# Design review: a nanobody against a Nitrososphaerota isoleucine patch protein

The target is a putative carbonic anhydrase/acetyltransferase of the isoleucine patch superfamily from Nitrososphaerota, possibly one domain of it.

Target sequence: MITGFNGITPQIPSSTYVAHSADVIGNVVLGNDVSVWHNSVIRGDFNSIVVEDSSNIQDNSVLHVDSNEPLHIGTNTTIGHGCIIHGCTIGNSCLIGMGSLIMNRAMIGSNCIIGAGTLITQDTKIPDNSIVLGRPGKISKQISQSDLEYINSNAKAYVALKNKYLNQ

Starting nanobody (VHH): EVQLVESGGGVVQPGGSLRLSCAASGFTVSGSLLYWYRQAAGIERELIAAILSGNRLGYVDSVKGRFTISRDNSENTMYLQMNSLRAEDTGLYYCATYLRTEGGYYEIYWGQGTLVTVSS

Modelled complex:
């Protein structure tokens, strides 16, 4: 369900796919070739949510905000299944592993992998090219070339997949 | 030091126009993600216009066709041209940007806000 809040409706380009069972509410700006998958909730009521081009929000994920903490997700970024992403900043070409929890004012750079089930606590700063694991998340190592290829191929795969859904 | 300074707010009649300026220092507006937010009394701050990656422009429906976000790289300044102003456009207008810090992560920076009052 795509719906407004306080007279503000989500901005969703024709190239972006939103699954029927996903909810996108209020002050939300989705880029081109974005995909929002089944049972995900993107709720921009207390503040804005921006998801830039070619990013994907996989099944059962929650994107939410607080009054002073908008949410920004860069280009070519994957939010894995069942993530909770709250009031933070995530750069370009990131892979957020399924089941991760990212809390208010976390600041994640570009080319990062957040391992499955990772907790990123409030105010945590993760520089570019980091691999983060654990609860709480700790930087484990730097991204390799094969990691970058994996991140980018995953984002490309979801753009191709959503095109099939849009063309049915 | 990153700074954003808004100017150009004021009192204007319905149907009038204003141009807001956001002077930037400590970074270049060229290639940057640039945003205008507004906040009316009793309401949360809302994103109304943006320059996104690839210079793609985004607007919320309530301002689409009336407001234009732009930048001037030579002046290192972002603008919001507001036409056909309505009483509901009254509020405090903020510019904002997301910048990659020296630490290698992104951080949001806000201006102080400039007040726009639309009244007859």
């Amino acid at each position: 369900m795509i719906t407004g809040f306080n007279g503000i409706t989500p901005q969703i380009p024709s190239s972006t796919y939103v699954a029927h069972s996903a909810d996108v509410i209020g002050n939300v700006v989705l880029g081109n070739d974005v995909s929002v998958w089944h049972n995900s909730v993107i709720r921009g009521d207390f503040n804005s949510i921006v998801v830039e081009d070619s990013s994907n929000i996989q099944d059962n994920s929650v994107l939410h905000v607080d009054s002073n903490e908008p949410l920004h997700i860069g280009t070519n970024t994957t939010i894995g299944h069942g993530c909770i992403i709250h009031g933070c900043t995530i750069g370009n070409s990131c892979l957020i592993g399924m089941g991760s929890l990212i809390m208010n004012r976390a600041m994640i750079g570009s080319n990062c992998i957040i391992g499955a089930g990772t907790l990123i606590t409030q105010d945590t700063k993760i520089p570019d090219n980091s691999i983060v694991l654990g609860r709480p998340g700790k930087i484990s190592k730097q991204i390799s070339q094969s990691d970058l290829e994996y991140i980018n191929s995953n984002a490309k795969a979801y753009v191709a997949l959503k095109n099939k859904y849009l063309n049915q | 030091e990153v700074q954003l300074v808004e100017s150009g707010g004021g009192v204007v009649q319905p149907g009038g126009s204003l141009r807001l300026s956001c002077a930037a220092s400590g970074f270049t507006v060229s290639g940057s993600l640039l945003y205008w937010y507004r906040q009316a009394a009793g309401i949360e701050r809302e994103l109304i216009a943006a320059i996104l990656s690839g210079n793609r422009l985004g607007y919320v429906d309530s301002v689409k066709g009336r407001f234009t976000i732009s930048r001037d790289n030579s002046e290192n300044t972002m603008y919001l041209q507001m036409n056909s102003l309505r009483a509901e456009d009254t509020g405090l207008y903020y510019c904002a940007t997301y910048l990659r810090t020296e630490g290698g992560y992104y951080e949001i920076y806000w201006g102080q806000g400039t007040l726009v009052t639309v009244s007859s």

The site spans strands and loops of the target. It includes the acidic Glu52, Asp53 and Asp128, the nonpolar Ile8, Phe46, Val50 and Met107, and polar residues such as Gln11, Ser48 and His72. Numbering is sequential along each chain and follows no antibody scheme.

All structures and outcomes here are computed, from predicted complexes assessed at their interface, and none is measured. Each trial makes one substitution in the reference, the best binder design so far.

## 1. Arginine 56 to glutamine

Binder Arg56, in CDR2, lies against target Gly31 and forms a salt bridge with target Asp53. With glutamine, the nanobody is predicted to bind far worse, and the starting design remains the reference. No reliable complex emerges, plausibly because a neutral amide cannot replace the charge pairing.

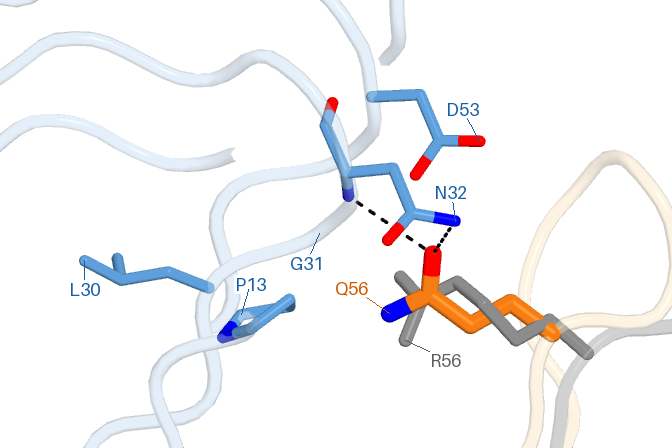
Arginine 56 to glutamine, with the old side chain gray, the new one orange, and target residues including Gly31 and Asp53 blue. Here and below, any dashes link polar atoms that lie close in one sampled model; the text counts only contacts that most of the models share.

## 2. Tyrosine 98 to asparagine

In CDR3, binder Tyr98 rests on target His72 and Thr89. The variant is predicted to bind better and becomes the reference. Asn98 still meets His72, while binder Ile108 takes up contact with Thr89 and binder Arg100 loses its packing against target Asp128. Removing the bulky ring may let the loop settle more comfortably.

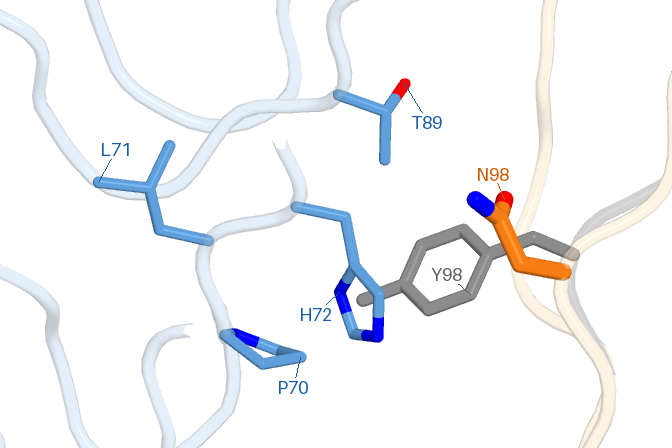
Tyrosine 98 to asparagine, beside target His72 and Thr89.

## 3. Tyrosine 106 to tryptophan

Binder Tyr106, in CDR3, covers target Gly91 and Gly109 and hydrogen-bonds to target Ser110 and, through its backbone, Thr89. Tryptophan is predicted to bind worse and is not kept. These contacts all persist, and the backbone of binder Tyr59 gains a hydrogen bond to target Gln11, so the contacts do not explain the decline.

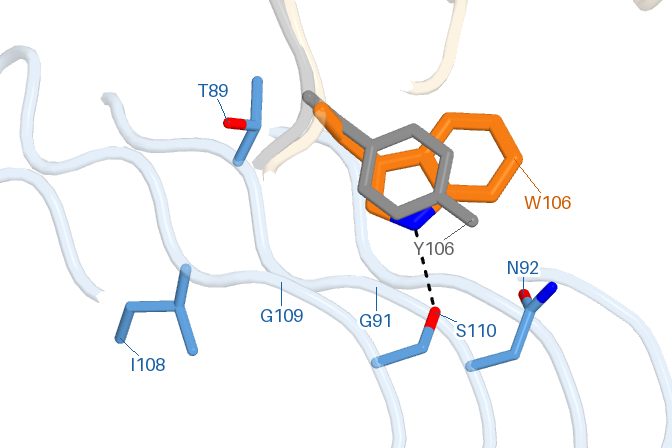
Tyrosine 106 to tryptophan, with target Thr89, Gly91, Gly109 and Ser110.

## 4. Glycine 104 to arginine

Binder Gly104, in CDR3, shares a backbone-to-backbone hydrogen bond with target Asp128. The arginine variant is predicted to bind worse, so glycine stays. That bond survives, but target Thr89 loses its hydrogen bond to binder Tyr106 and its contact with binder Ile108. Glycine may allow a loop shape that arginine disturbs.

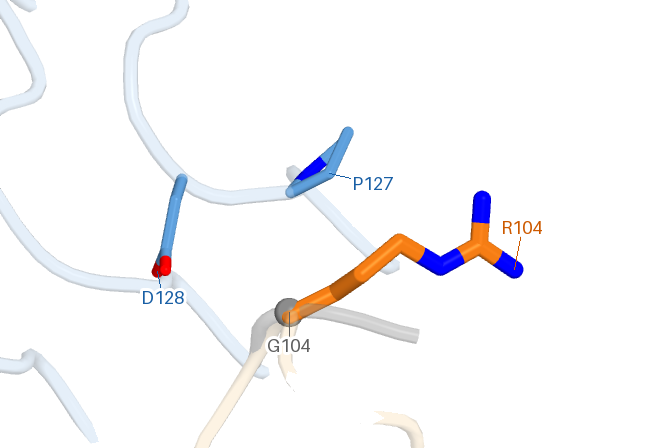
Glycine 104 to arginine, near target Pro127 and Asp128.

## 5. Tyrosine 105 to lysine

The binder's CDR3 residue Tyr105 lies against target Met107 and Lys125 and hydrogen-bonds to the latter. With lysine here, the design is predicted to bind far worse, and the reference stands. The variant cannot be placed on the target with confidence. It probably suffers both from losing the ring and from bringing a positive charge toward Lys125.

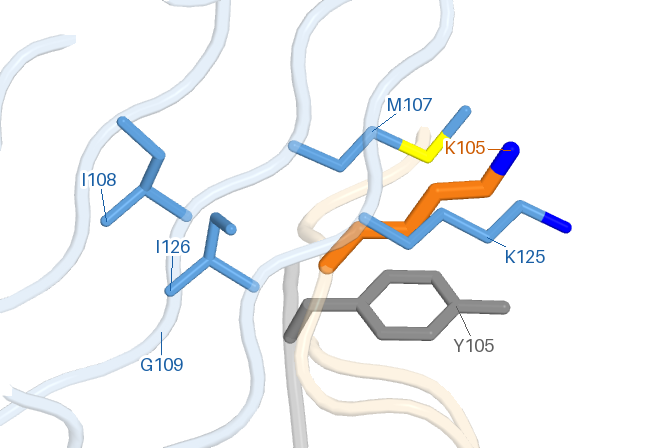
Tyrosine 105 to lysine, overlaid on the reference pose beside target Met107 and Lys125.

## 6. Tyrosine 106 to phenylalanine

Binder Tyr106 still touches target Gly91 and Gly109 and bonds to target Thr89 and Ser110. Without its hydroxyl, the nanobody is predicted to bind about as well, and the reference keeps tyrosine. Phe106 retains the Thr89 backbone bond and the Gly91 contact but loses the others, which suggests that the bond to Ser110 adds little.

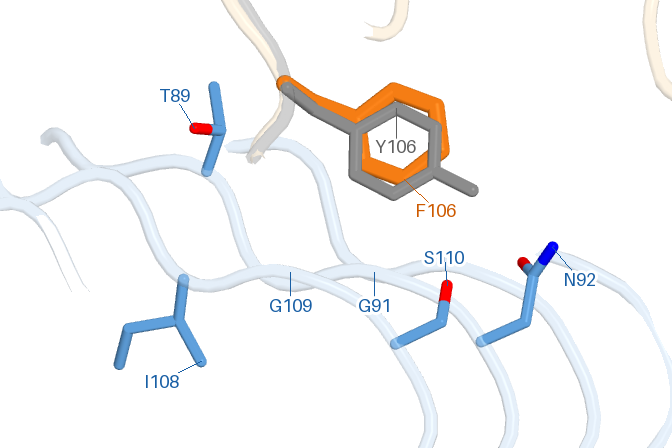
Tyrosine 106 to phenylalanine, with target Thr89, Gly91 and Ser110.

## 7. Tyrosine 35 to glutamine

In CDR1, binder Tyr35 hydrogen-bonds to target His72. The substituted design is predicted to bind worse and is set aside. Gln35 only grazes target Val50, probably being too short to make the old bond. Contacts appear elsewhere, including binder Leu33 with His72, but binder Arg56 loses its salt bridge to target Asp53, and framework packing on target Phe46 and Ser48 diminishes.

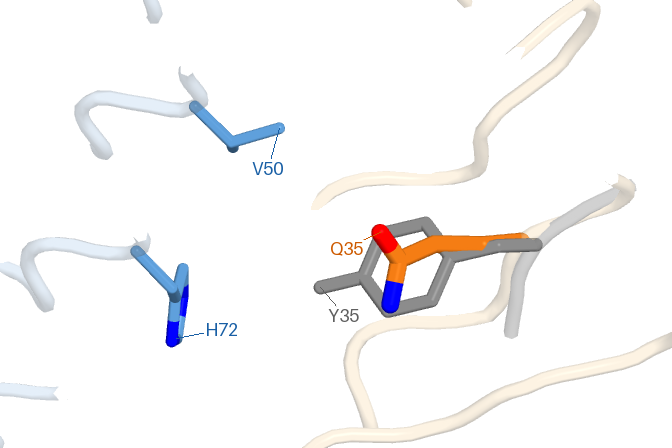
Tyrosine 35 to glutamine, near target Val50 and His72.

## 8. Leucine 99 to valine

Binder Leu99, in CDR3, has no lasting contact with the target. The valine variant is predicted to bind better and becomes the reference, carrying Asn98 with it.

Val99 makes no steady contact either, but binder Leu33, Leu52 and Tyr106 now rest on target His72, Val50 and Thr89, respectively. Thr89 loses its hydrogen bond to Tyr106 and its contact with binder Ile108, and the bond from binder Tyr105 to target Lys125 also goes. The benefit seems indirect, perhaps because the β-branched valine reshapes CDR3.

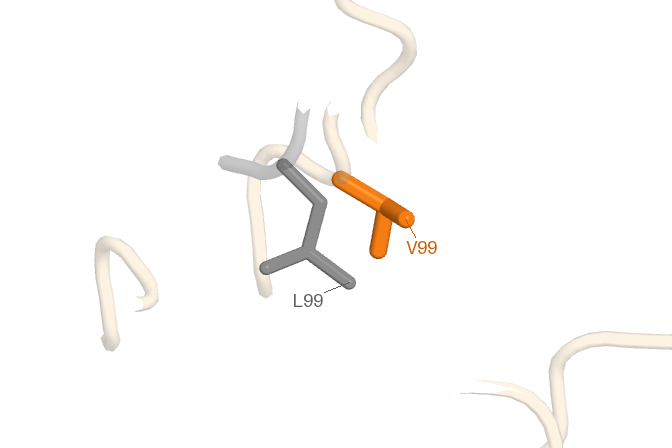
Leucine 99 to valine, with no target residue near enough to be drawn.

## 9. Asparagine 98 to threonine

Binder Asn98 now only brushes target His72 and Thr89. Threonine is predicted to bind worse, leaving asparagine in place. Thr98 touches the same pair just as lightly. Several contacts form elsewhere, while binder Leu52 loses its packing on target Val50. The cause is unclear, but small size alone does not seem to satisfy this position.

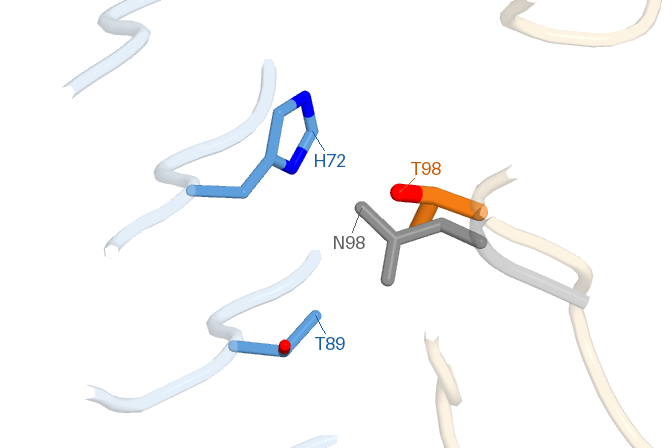
Asparagine 98 to threonine, beside target His72 and Thr89.

## 10. Tyrosine 105 to asparagine

In the current reference, binder Tyr105 sits against target Met107 and Lys125 without a hydrogen bond. The asparagine variant is predicted to bind far worse and is dropped. It yields no dependable binding pose. Since a neutral replacement fails as lysine does, loss of the ring's broad packing surface is the likely common cause.

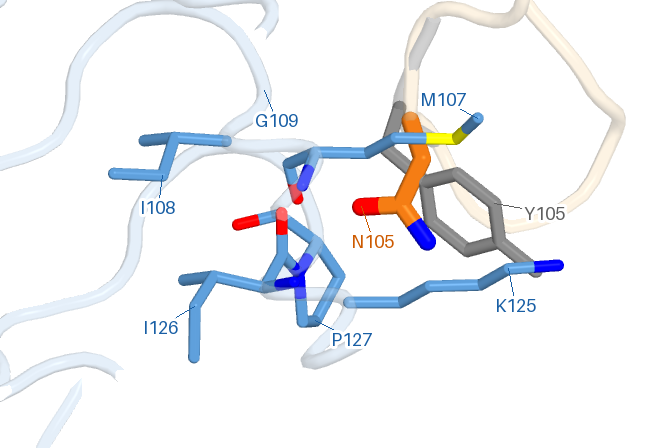
Tyrosine 105 to asparagine, with target Met107 and Lys125.

## 11. Tyrosine 106 to tryptophan

With Val99 in the binder, its Tyr106 lies on target Thr89 and Gly91. In this background too, tryptophan is predicted to bind worse, and tyrosine stays. Trp106 keeps only Thr89, while binder Glu44 gains a hydrogen bond to target Ser67. The larger double ring may fit this surface less well.

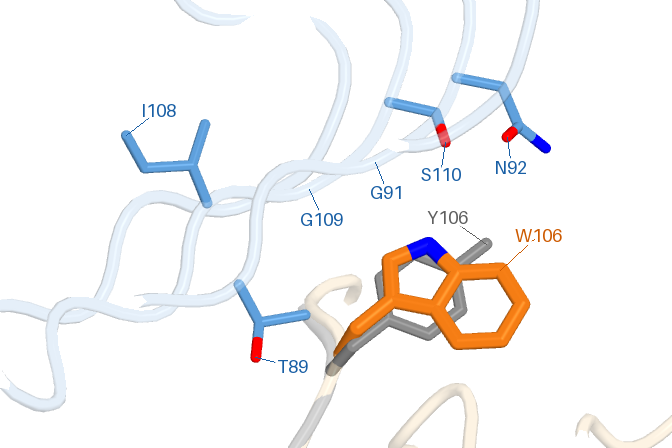
Tyrosine 106 to tryptophan, near target Thr89, Gly91 and Gly109.

## 12. Serine 53 to tyrosine

Binder Ser53, in CDR2, hydrogen-bonds to target Glu52 through both backbone and side chain. With tyrosine, the design is predicted to bind far worse, so the reference is unchanged. The modelling finds no convincing bound arrangement. A large ring probably cannot fit where serine approaches the carboxylate so closely.

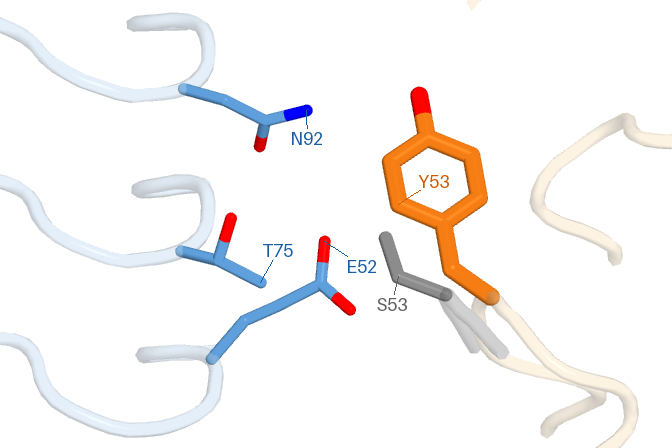
Serine 53 to tyrosine, overlaid on the reference pose near target Glu52, Thr75 and Asn92.

## 13. Arginine 100 to glutamate

Binder Arg100, in CDR3, forms a salt bridge with target Asp128. The charge-reversed variant is predicted to bind far worse and is not carried forward. Glu100 sits close to Asp128, so repulsion likely replaces attraction. Packing on target Ser48, His72 and Thr89 is also lost, despite new hydrogen bonds to target Ser67 and Lys125.

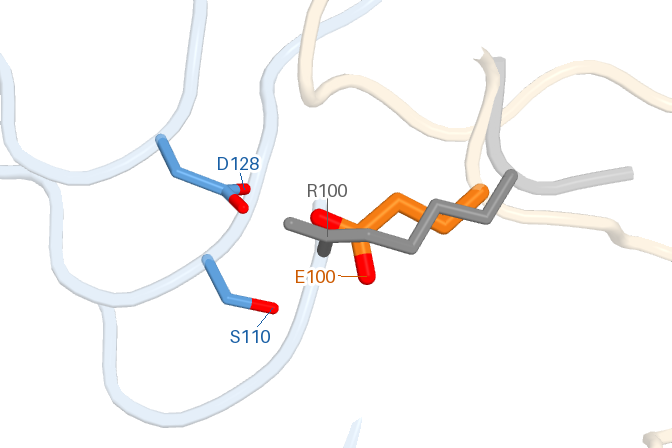
Arginine 100 to glutamate, beside target Ser110 and Asp128.

## 14. Tyrosine 106 to methionine

Binder Tyr106 contacts target Thr89 and Gly91. Methionine is predicted to bind worse, and the reference holds. Met106 keeps only Thr89, and binder Leu52 parts from target Val50, although hydrogen bonds form to target Ser67 and Lys125. A flexible chain may cover this patch less effectively than a flat, six-membered ring.

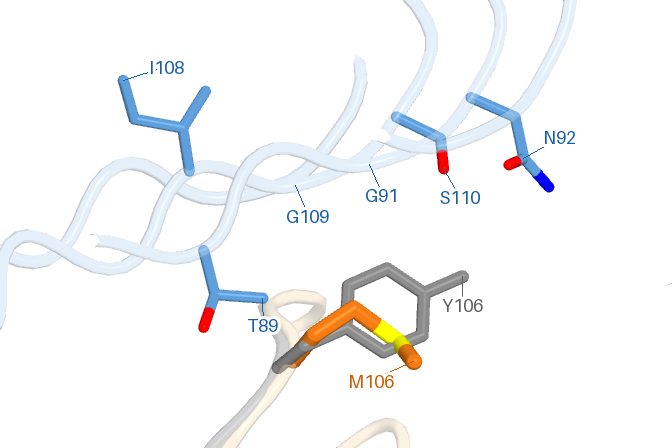
Tyrosine 106 to methionine, with target Thr89 and Gly91.

## 15. Arginine 100 to lysine

Binder Arg100 pairs with the negative charge of target Asp128. The lysine variant is predicted to bind about equally well, and the reference retains arginine. Lys100 preserves the salt bridge and packs against Asp128, while binder Tyr106 regains its bond to target Ser110. Taken with the glutamate result, this suggests that positive charge matters more than the group carrying it.

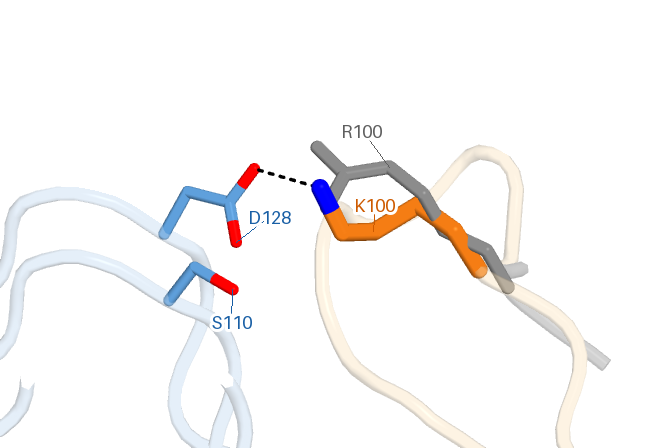
Arginine 100 to lysine, beside target Ser110 and Asp128.

## 16. Serine 53 to histidine

Binder Ser53 holds target Glu52 through its backbone and hydroxyl. With histidine, the nanobody is predicted to bind far worse, so serine stays. His53 makes both kinds of hydrogen bond and adds packing on target Glu52 and Thr75, so the contacts alone do not account for the result. Crowding is a possible cause that also fits tyrosine.

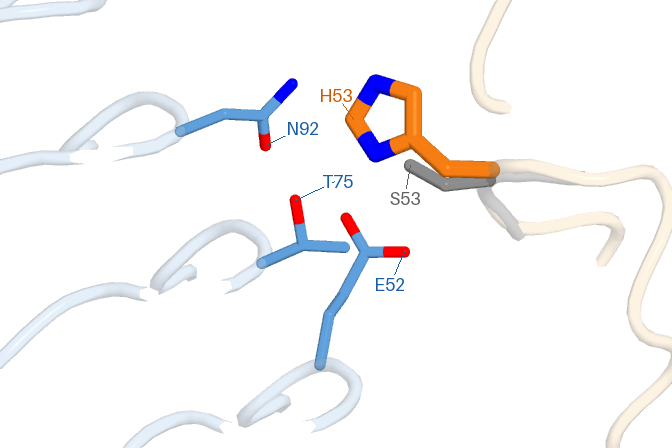
Serine 53 to histidine, near target Glu52 and Thr75.

## 17. Leucine 52 to lysine

In CDR2, binder Leu52 rests against target Val50. The lysine variant is predicted to bind far worse and is not adopted. Its position on the target is left uncertain. Burying a charge against a nonpolar valine is probably costly, even with target Glu52 nearby.

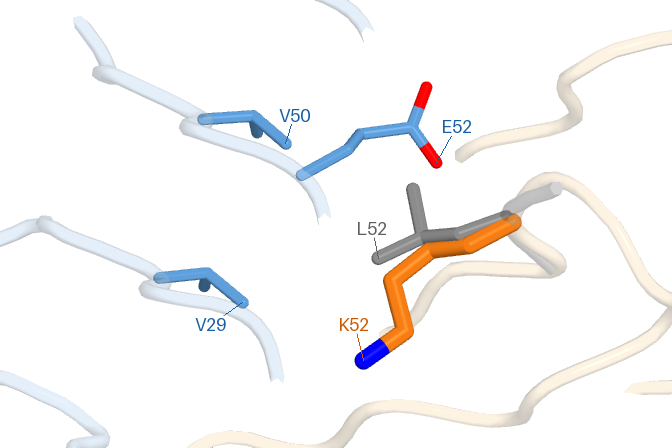
Leucine 52 to lysine, overlaid on the reference pose with target Val29, Val50 and Glu52.

## The resulting design

The best design combines tyrosine 98 to asparagine with leucine 99 to valine. It is predicted to bind far better than the start, with moderate confidence in the modelled interface.

Final sequence: EVQLVESGGGVVQPGGSLRLSCAASGFTVSGSLLYWYRQAAGIERELIAAILSGNRLGYVDSVKGRFTISRDNSENTMYLQMNSLRAEDTGLYYCATNVRTEGGYYEIYWGQGTLVTVSS

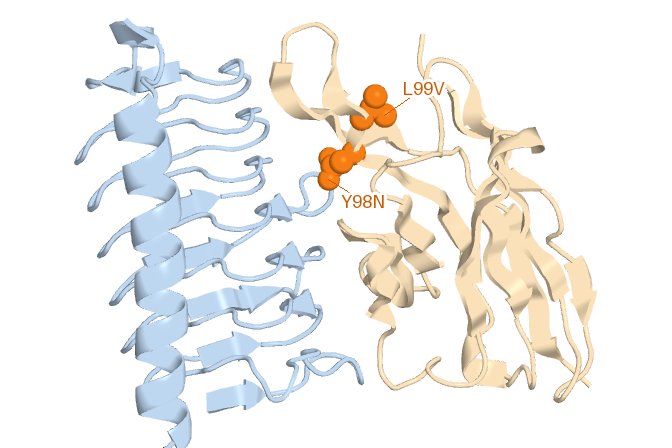
The whole final complex, with the target pale blue, the binder pale orange and the side chains that differ from the start as orange spheres.

## What this target wants from a binder

The predictions favor positive charges opposite the target's aspartates: arginine at binder position 56 for Asp53, and arginine or lysine at 100 for Asp128. They also favor a small serine at 53 against target Glu52, a nonpolar leucine at 52 against target Val50, and tyrosine at 105 across target Met107 and Lys125. At binder position 106, tyrosine or phenylalanine suits the surface around target Thr89 and Gly91.

In CDR3, Asn98, Val99 and Gly104 are preferred, possibly for the loop shape they allow. Binder Tyr35 is favored over glutamine, although its hydrogen bond is not among the final contacts. The framework also meets the target, through Tyr37, Leu47, Asp61 and Lys64 among others, but these positions are untested.

The predictions argue against losing the positive charge at binder positions 56 or 100, putting a ring at 53 or lysine at 52, removing the ring at 105, and using tryptophan or methionine at 106.